The target was a WYL domain-containing protein from an unclassified Campylobacter, possibly a single domain of it.

Target sequence: MCSAIKNHYILNFTYAEKPRTANPYAFIFRLGVWYVLCDEKGVLKTFTFEKISNLDVLEQTFSPENEKLAQIKENKNHWFSSAPVEAILRLSITATAYLNHKQFFIKQKITKKDEKFAYLSVTAAFEDEILNFAKLYLPYVKIIEPANLQSKFEKILQDYLEKSANATNTDGKIS

Starting nanobody, numbered sequentially along the chain: DVQLQASGGGSVQAGGSLRLSCVASQNILFFLAMGWYRQVPGSQRERVALISFNSTKYAGSVEGRFTISRDNAKNSIYLQMNNLKPEDSAVYYCRAINLYSYWGQGTQVTVSS

The two are predicted to dock like this:
Amino acid sequence: MCSAIKNHYILNFTYAEKPRTANPYAFIFRLGVWYVLCDEKGVLKTFTFEKISNLDVLEQTFSPENEKLAQIKENKNHWFSSAPVEAILRLSITATAYLNHKQFFIKQKITKKDEKFAYLSVTAAFEDEILNFAKLYLPYVKIIEPANLQSKFEKILQDYLEKSANATNTDGKIS
Amino acid sequence: DVQLQASGGGSVQAGGSLRLSCVASQNILFFLAMGWYRQVPGSQRERVALISFNSTKYAGSVEGRFTISRDNAKNSIYLQMNNLKPEDSAVYYCRAINLYSYWGQGTQVTVSS
Repeated sequence: MCSAIKNHYILNFTYAEKPRTANPYAFIFRLGVWYVLCDEKGVLKTFTFEKISNLDVLEQTFSPENEKLAQIKENKNHWFSSAPVEAILRLSITATAYLNHKQFFIKQKITKKDEKFAYLSVTAAFEDEILNFAKLYLPYVKIIEPANLQSKFEKILQDYLEKSANATNTDGKIS
Repeated sequence: DVQLQASGGGSVQAGGSLRLSCVASQNILFFLAMGWYRQVPGSQRERVALISFNSTKYAGSVEGRFTISRDNAKNSIYLQMNNLKPEDSAVYYCRAINLYSYWGQGTQVTVSS
């Protein structure tokens, strides 16, 4: 029979090519992806399990701060980031139904609307949140700002199309 | 709750090999890391190997001889132990890590001279 022991162990790892020492406070599951919410040098930050490398779980422990526990509890649907991403997204007007009064980002507000499109100002913790939203609601979302993020999105789609063309040859696909 | 089932221990002559297996009752993608630890009577458990999504780590005493691996489809991790030495004799424990540590039942490894 397994036993569960609550940890306050400190973590060492590499993330975005930078070495990190961080105190884990919470694990978050969202859209099929696991994240760890950590205090790093007094700042709460969210790290994707999949992008963590060189992980070491130290024998050294930390004492969780009640103020940070309270911040996490109050910020229940949002990520923590020291470098949030500001973006303007254009949604087709029919796609606004997917919002359905839901909040997908730290901040989101429709700033402009016409017969064809709604323009959404968002603050996201990571670029991937914006990219994943655009992928989920293809083809209804365009990233107006920042332009380099739209370029990243288009690159993902182009790579997919090239791979599909190369893989499908003459197999007589059934769909 | 998480359950870990470790197996594959046994007795072997020095220089031999063993392969330990640990099957989790929960999808192992939910853990930040999993690993193998070992303990001899009267000593603290020591980390042997740790595996996460993008990395592995080994104790210096086993590096080059032991290999940790993961099979997500089978919810399992493994420890391939080659060129075993008498000092590798211990009870080996599987561990899964998130905010909690979950420990499996130990499996005995005995290496004779």

All structures and binding effects described here were computed rather than measured, and may be mistaken.

The first mutant had tryptophan in place of the binder's Phe30, isoleucine in place of Leu32 and glycine in place of Ser52. Phe30 had rested against the target's Trp34, Leu32 against its Leu11, Phe27, Phe49 and Leu55, and Ser52 against Leu55. According to the structural model, the replacements increased binding, and the mutant became the incumbent. Trp30 still met Trp34, Ile32 settled among the target's Phe27, Val36 and Phe49, and Gly52 only grazed Leu55. Isoleucine may have fitted this hydrophobic patch better, although no single replacement could be credited.

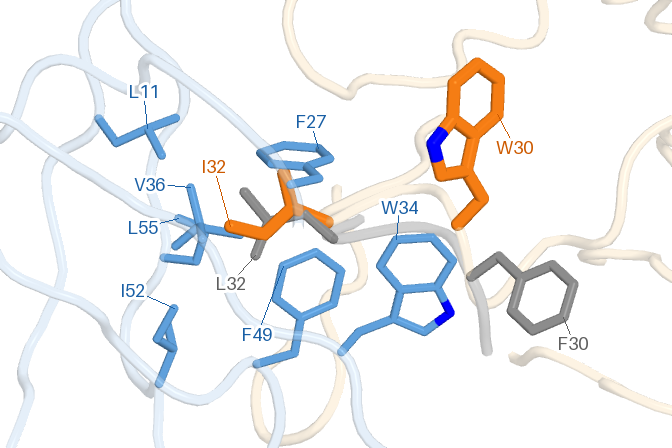
Binder Ile32 and Trp30 near target Leu11, Phe27, Trp34, Val36 and Phe49, with old side chains gray, new ones orange and target residues blue. The close-ups each come from a single predicted structure, whose polar contacts are dashed; the text goes by what most predictions agree on, which may be fewer bonds.

Next came asparagine in place of Phe31, isoleucine in place of Ser55 and phenylalanine in place of Tyr102. Phe31 had skimmed the target's Phe49, Ser55 had hydrogen-bonded to the backbone of its Leu55, and Tyr102 had touched its Ala4. Predicted binding went down sharply, and no reliable complex emerged. Isoleucine lacks serine's hydroxyl, which offered one possible explanation.

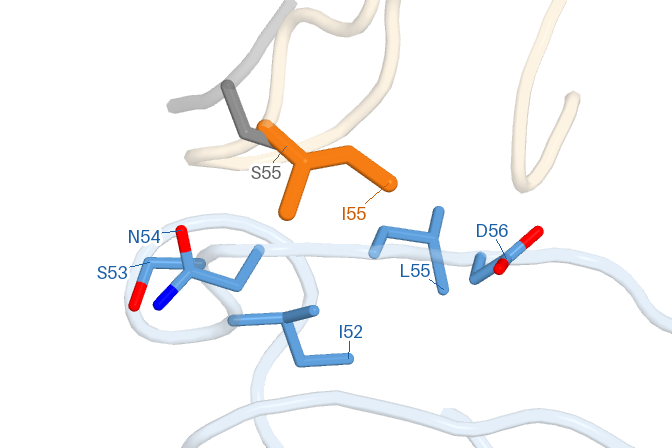
Binder Ile55, overlaid on the earlier pose, beside target residues Ile52 to Asp56.

Another mutant carried valine in place of Ser55 and glutamine in place of Tyr102, the same partners of the target's Leu55 and Ala4. Set against the incumbent, its modelled binding was far inferior, with no dependable placement. A branched, nonpolar group may again have been ill suited to the target's backbone, but Tyr102 had changed both times too.

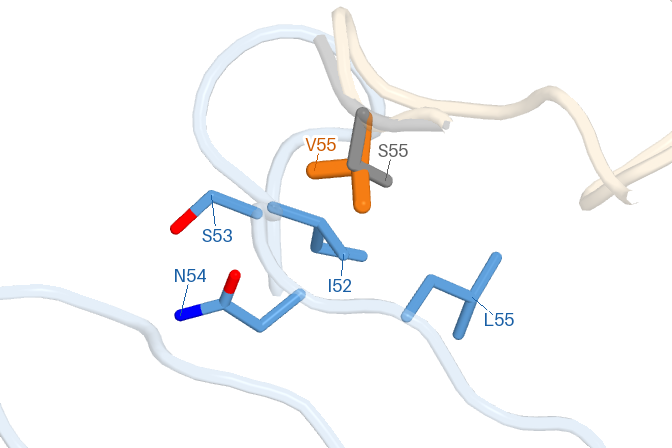
Binder Val55, overlaid on the earlier pose, beside target residues Ile52 to Leu55.

Glutamate was then put in place of Phe53, a CDR2 residue lying against the target's Phe49 and Glu50. With it, the binder was predicted to bind much less tightly, and its position became uncertain. The new negative charge was probably unwelcome between an aromatic ring and another carboxylate.

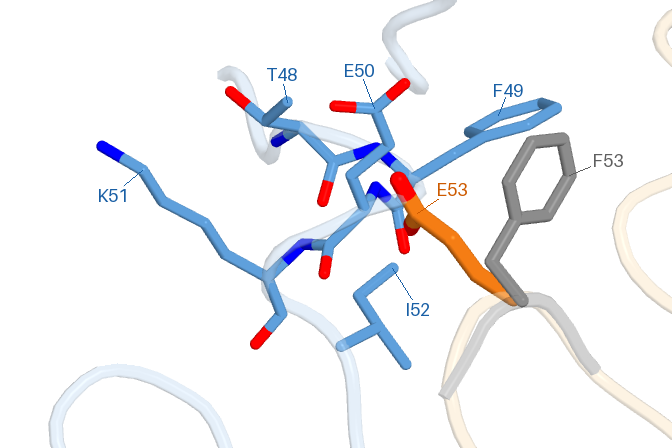
Binder Glu53, overlaid on the earlier pose, near target Phe49, Glu50 and Lys51.

Tryptophan in place of Leu50 altered a CDR2 contact with the target's Asp56. Taken on its own, it appeared in the model to disfavor binding strongly. No trustworthy arrangement was found, perhaps because the indole needed more room than this site allowed.

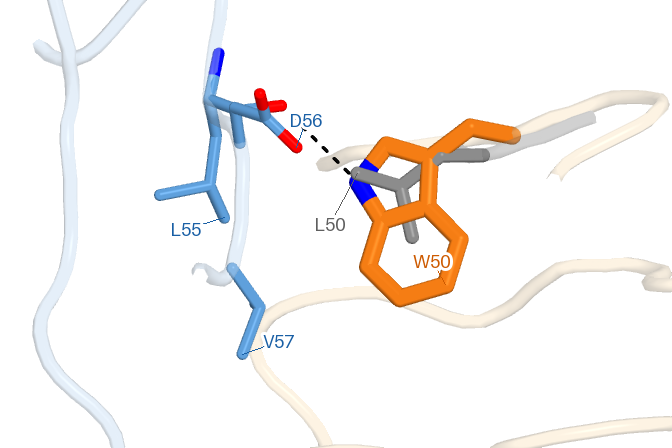
Binder Trp50 with target Leu55, Asp56 and Val57.

Methionine was tried in place of Leu99, which reached from CDR3 to the target's Pro24, Tyr25 and Ala26. Once the replacement was made, the computed interaction remained about as strong, and the incumbent was retained. Met99 touched Tyr25, Ala26 and Phe27, apparently trading one nonpolar contact along the strand for another.

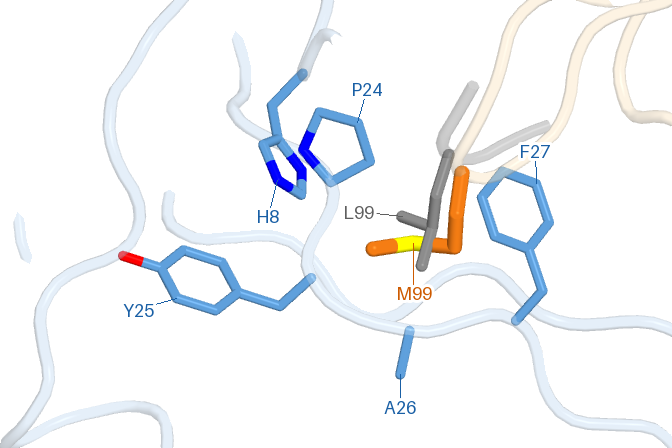
Binder Met99 with target His8 and residues Pro24 to Phe27.

The following mutant combined valine in place of Ala33, aspartate in place of Leu50 and phenylalanine in place of Asn54. Ala33 had brushed the target's Leu55 and Val57, Leu50 had leaned on its Asp56, and Asn54 had hydrogen-bonded to the backbone of its Glu50. According to the model, binding decreased greatly, leaving no credible complex. Repulsion between the binder's Asp50 and the target's Asp56, or loss of the hydrogen bond, could have been responsible.

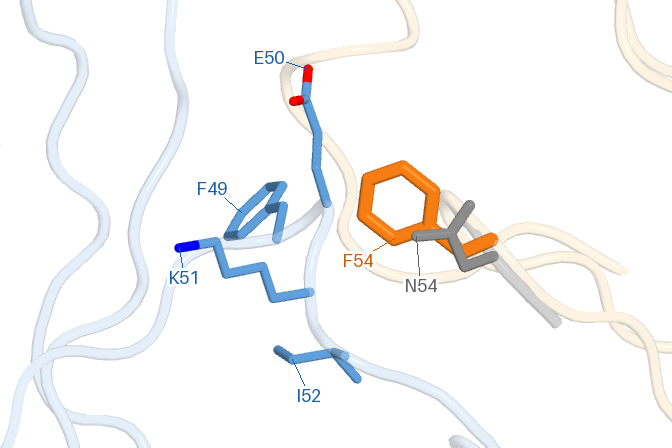
Binder Phe54, overlaid on the earlier pose, near target residues Phe49 to Ile52.

Tyrosine in place of Ile32 changed the side chain lodged among the target's Phe27, Val36 and Phe49. Predicted binding fell steeply, and the binder could not be placed with confidence. A patch that accepted leucine and isoleucine was probably too confined for a rigid ring tipped with a hydroxyl.

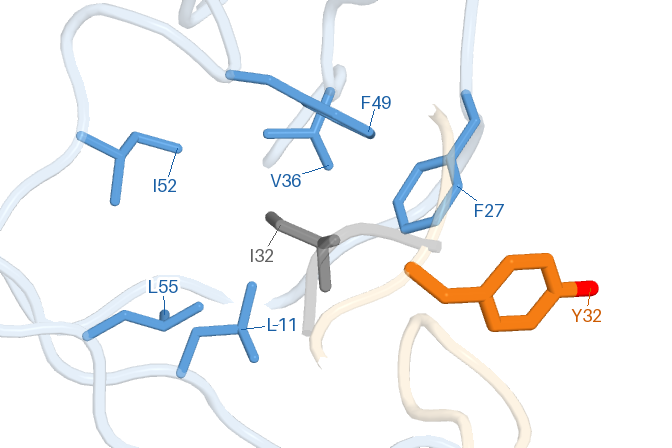
Binder Tyr32, overlaid on the earlier pose, among target Leu11, Phe27, Val36 and Phe49.

In CDR3, isoleucine was put in place of Leu99 and tryptophan in place of Ser101. Leu99 had covered the target's Pro24 to Ala26, while Ser101 had touched its Tyr9 and shared a backbone-to-backbone hydrogen bond with its Ile5. Compared with the incumbent, this mutant was computed to bind far more weakly, in no well-defined orientation. Either branching near the backbone or the added bulk might have disturbed the loop.

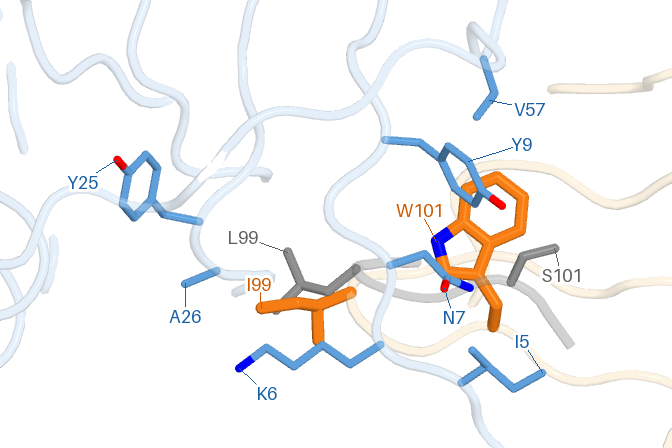
Binder Ile99 and Trp101 near target Ile5, Tyr9, Tyr25 and Ala26.

Tryptophan in place of Tyr100 enlarged a ring that lay against the target's Lys6. With it, the modelled binder appeared to hold on about as tightly, and the incumbent stayed. Trp100 kept the Lys6 contact, so the larger ring seemed to add nothing useful.

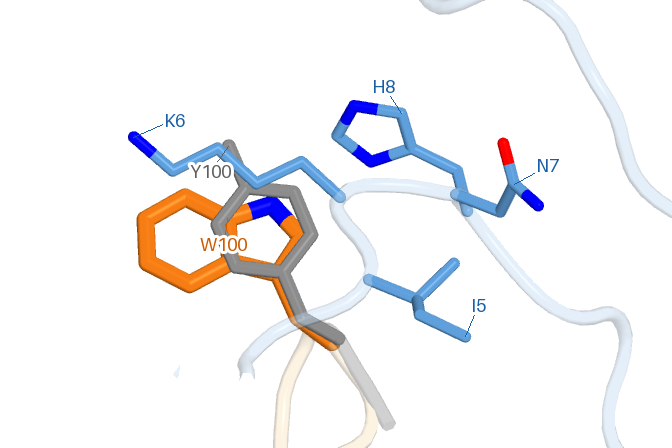
Binder Trp100 beside target residues Ile5 to His8.

Phenylalanine in place of Leu29 was paired with glycine in place of Phe53. Leu29 had made only glancing contact with the target's Trp34 and Phe49, whereas Phe53 had rested on its Phe49 and Glu50. Taken together, the replacements were predicted to favor binding, and both passed into a new incumbent. The binder's Phe29 met the target's own Phe29 and Trp34, a plausible aromatic gain, while Gly53 scarcely reached Phe49. Elsewhere, binder Ile32 exchanged target Val36 for Leu11, Lys57 gained a hydrogen bond to target Asn54, and Leu99 reached target His8. The binder lost its Leu4 contact with Cys2 and its Ser101 bond with Ile5. The ring at position 53 seemed dispensable here, suggesting that glutamate had suffered mainly for its charge.

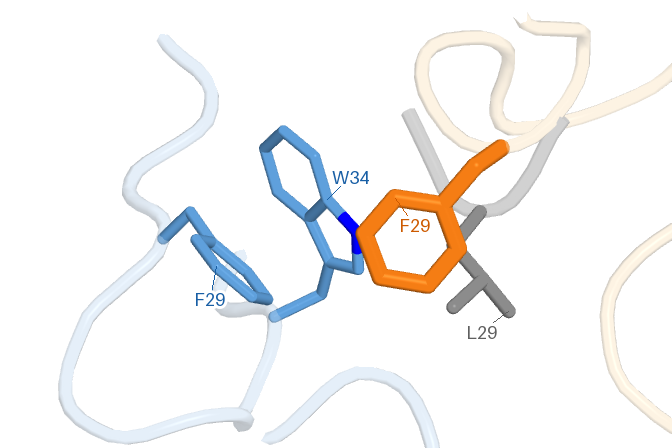
Binder Phe29 with target Phe29 and Trp34.

Aspartate in place of Ile32 was then combined with phenylalanine in place of Tyr100. Ile32 had been bordered by the target's Leu11, Phe27 and Phe49, and Tyr100 by its Lys6 and His8. Once these were made, the predicted interaction was severely undermined, and no convincing complex remained. Burying a carboxylate among hydrophobic residues was the likelier cause, though it was not tested separately.

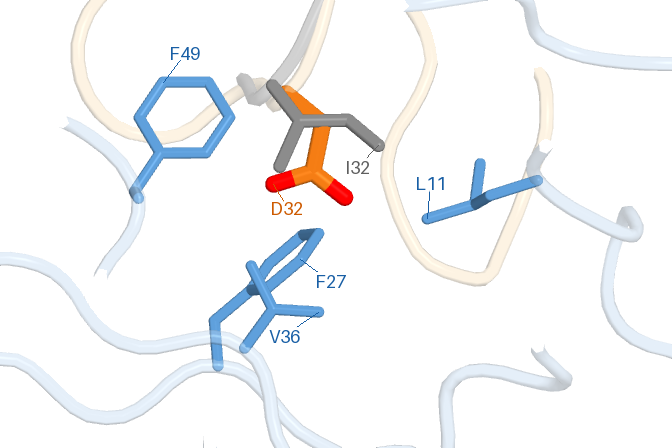
Binder Asp32, overlaid on the earlier pose, among target Leu11, Phe27, Val36 and Phe49.

Glycine in place of Tyr100 removed the side chain facing the target's Lys6 and His8. According to the structural model, this increased binding, and the mutant took over as incumbent. Gly100 itself only grazed the target's Asn7 and Tyr9. However, binder Arg95 gained a hydrogen bond to Tyr9 and Ser55 drew against target Asn54 and Leu55, while Asn98 left target Phe27. Glycine's flexibility may have let CDR3 settle in a way that the aromatic residues had not.

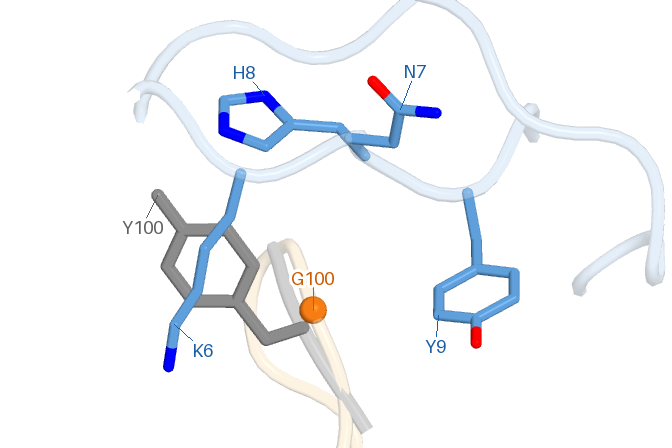
Binder Gly100 beside target residues Lys6 to Tyr9.

The next mutant had arginine in place of Phe31, which just reached the target's Phe27, and threonine in place of Ile32, which sat against its Phe27 and Phe49. Computed binding dropped heavily, with no reliable docking. Threonine is branched like isoleucine but smaller and polar, so it may have served the patch poorly; the arginine could equally have contributed.

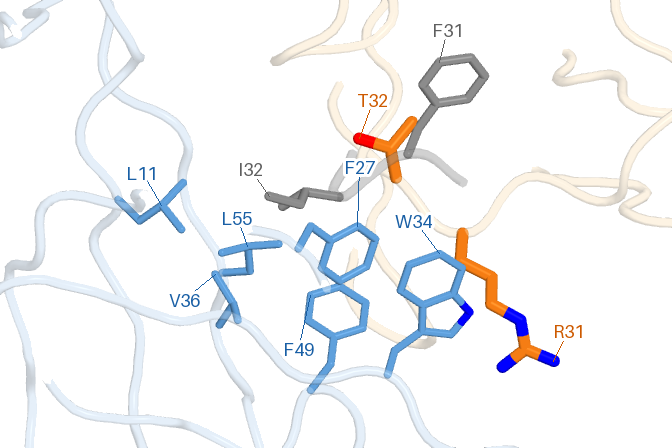
Binder Thr32 and Arg31, overlaid on the earlier pose, near target Leu11, Phe27, Trp34 and Phe49.

Serine was put in place of Trp30, a neighbor of the target's Trp34. Set against the incumbent, this mutant was superior in predicted binding and succeeded it. Ser30 still touched Trp34, and the contacts did not explain the gain. A large ring was evidently unnecessary here, at least with the binder's Phe29 alongside.

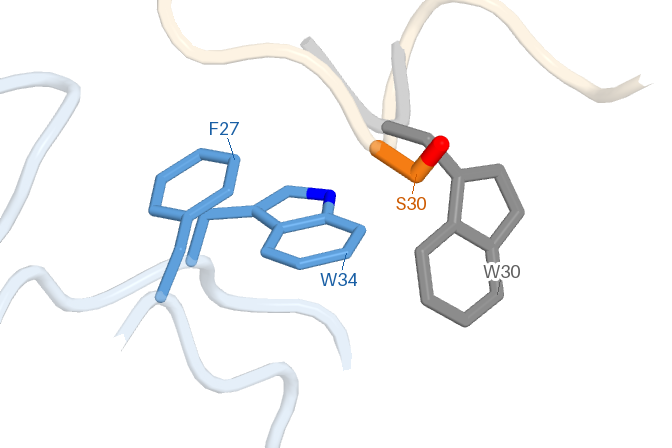
Binder Ser30 with target Phe27 and Trp34.

Phenylalanine in place of Ser55 altered a residue that nestled against the target's Asn54 and Leu55 and hydrogen-bonded to the backbone of both. With it, the binder was predicted to bind far less tightly, and no secure placement was found. This lone replacement agreed with the isoleucine and valine mutants in suggesting that the site needed a small, polar side chain.

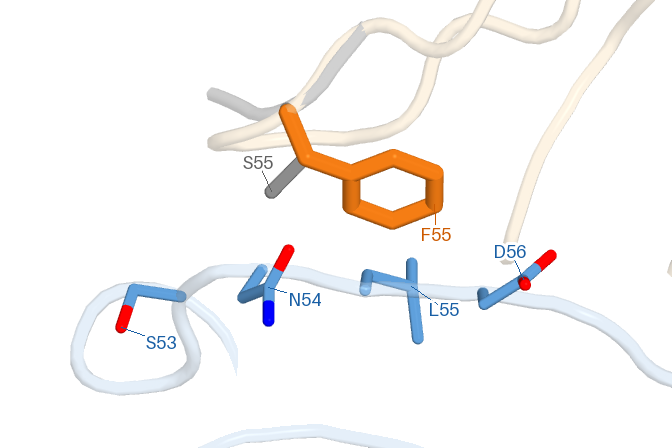
Binder Phe55, overlaid on the earlier pose, beside target residues Ser53 to Asp56.

The best design overall was therefore the Ser30 mutant, which also carried Phe29, Ile32, Gly52, Gly53 and Gly100. It was predicted to bind far better than the starting nanobody, through a confidently modelled interface.

Final sequence: DVQLQASGGGSVQAGGSLRLSCVASQNIFSFIAMGWYRQVPGSQRERVALIGGNSTKYAGSVEGRFTISRDNAKNSIYLQMNNLKPEDSAVYYCRAINLGSYWGQGTQVTVSS

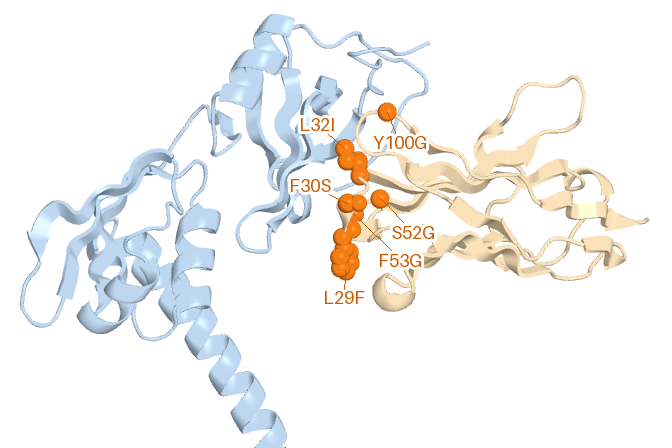
The final complex, with the target pale blue, the binder pale orange and side chains that differ from the start as orange spheres.

The predictions favored a binder that met this target in three regions. In CDR1, they favored a medium-sized aliphatic residue at position 32 against the target's Leu11, Phe27 and Phe49, with phenylalanine at 29 and serine at 30 beside its Trp34. In and around CDR2, they favored serine at 55 for the backbone of target Asn54 and Leu55, and leucine at 50 against Asp56 and Val57. Binder Arg47 formed a salt bridge with that Asp56, and Lys57 lay against it, although neither was varied. In CDR3, leucine or methionine at 99 suited the target's strand around Tyr25 and Ala26, and glycine was preferred at 100, with binder Arg95 and Ile97 resting on target Tyr9 and Val57.

The clearest things to avoid were tyrosine at binder position 32, tryptophan at 50, glutamate at 53 and phenylalanine at 55. Combined mutants also cast doubt on polar residues at 32, aspartate at 50 and branched hydrophobic residues at 55. Outside the nonpolar anchors, the predictions often favored a small side chain over a large one.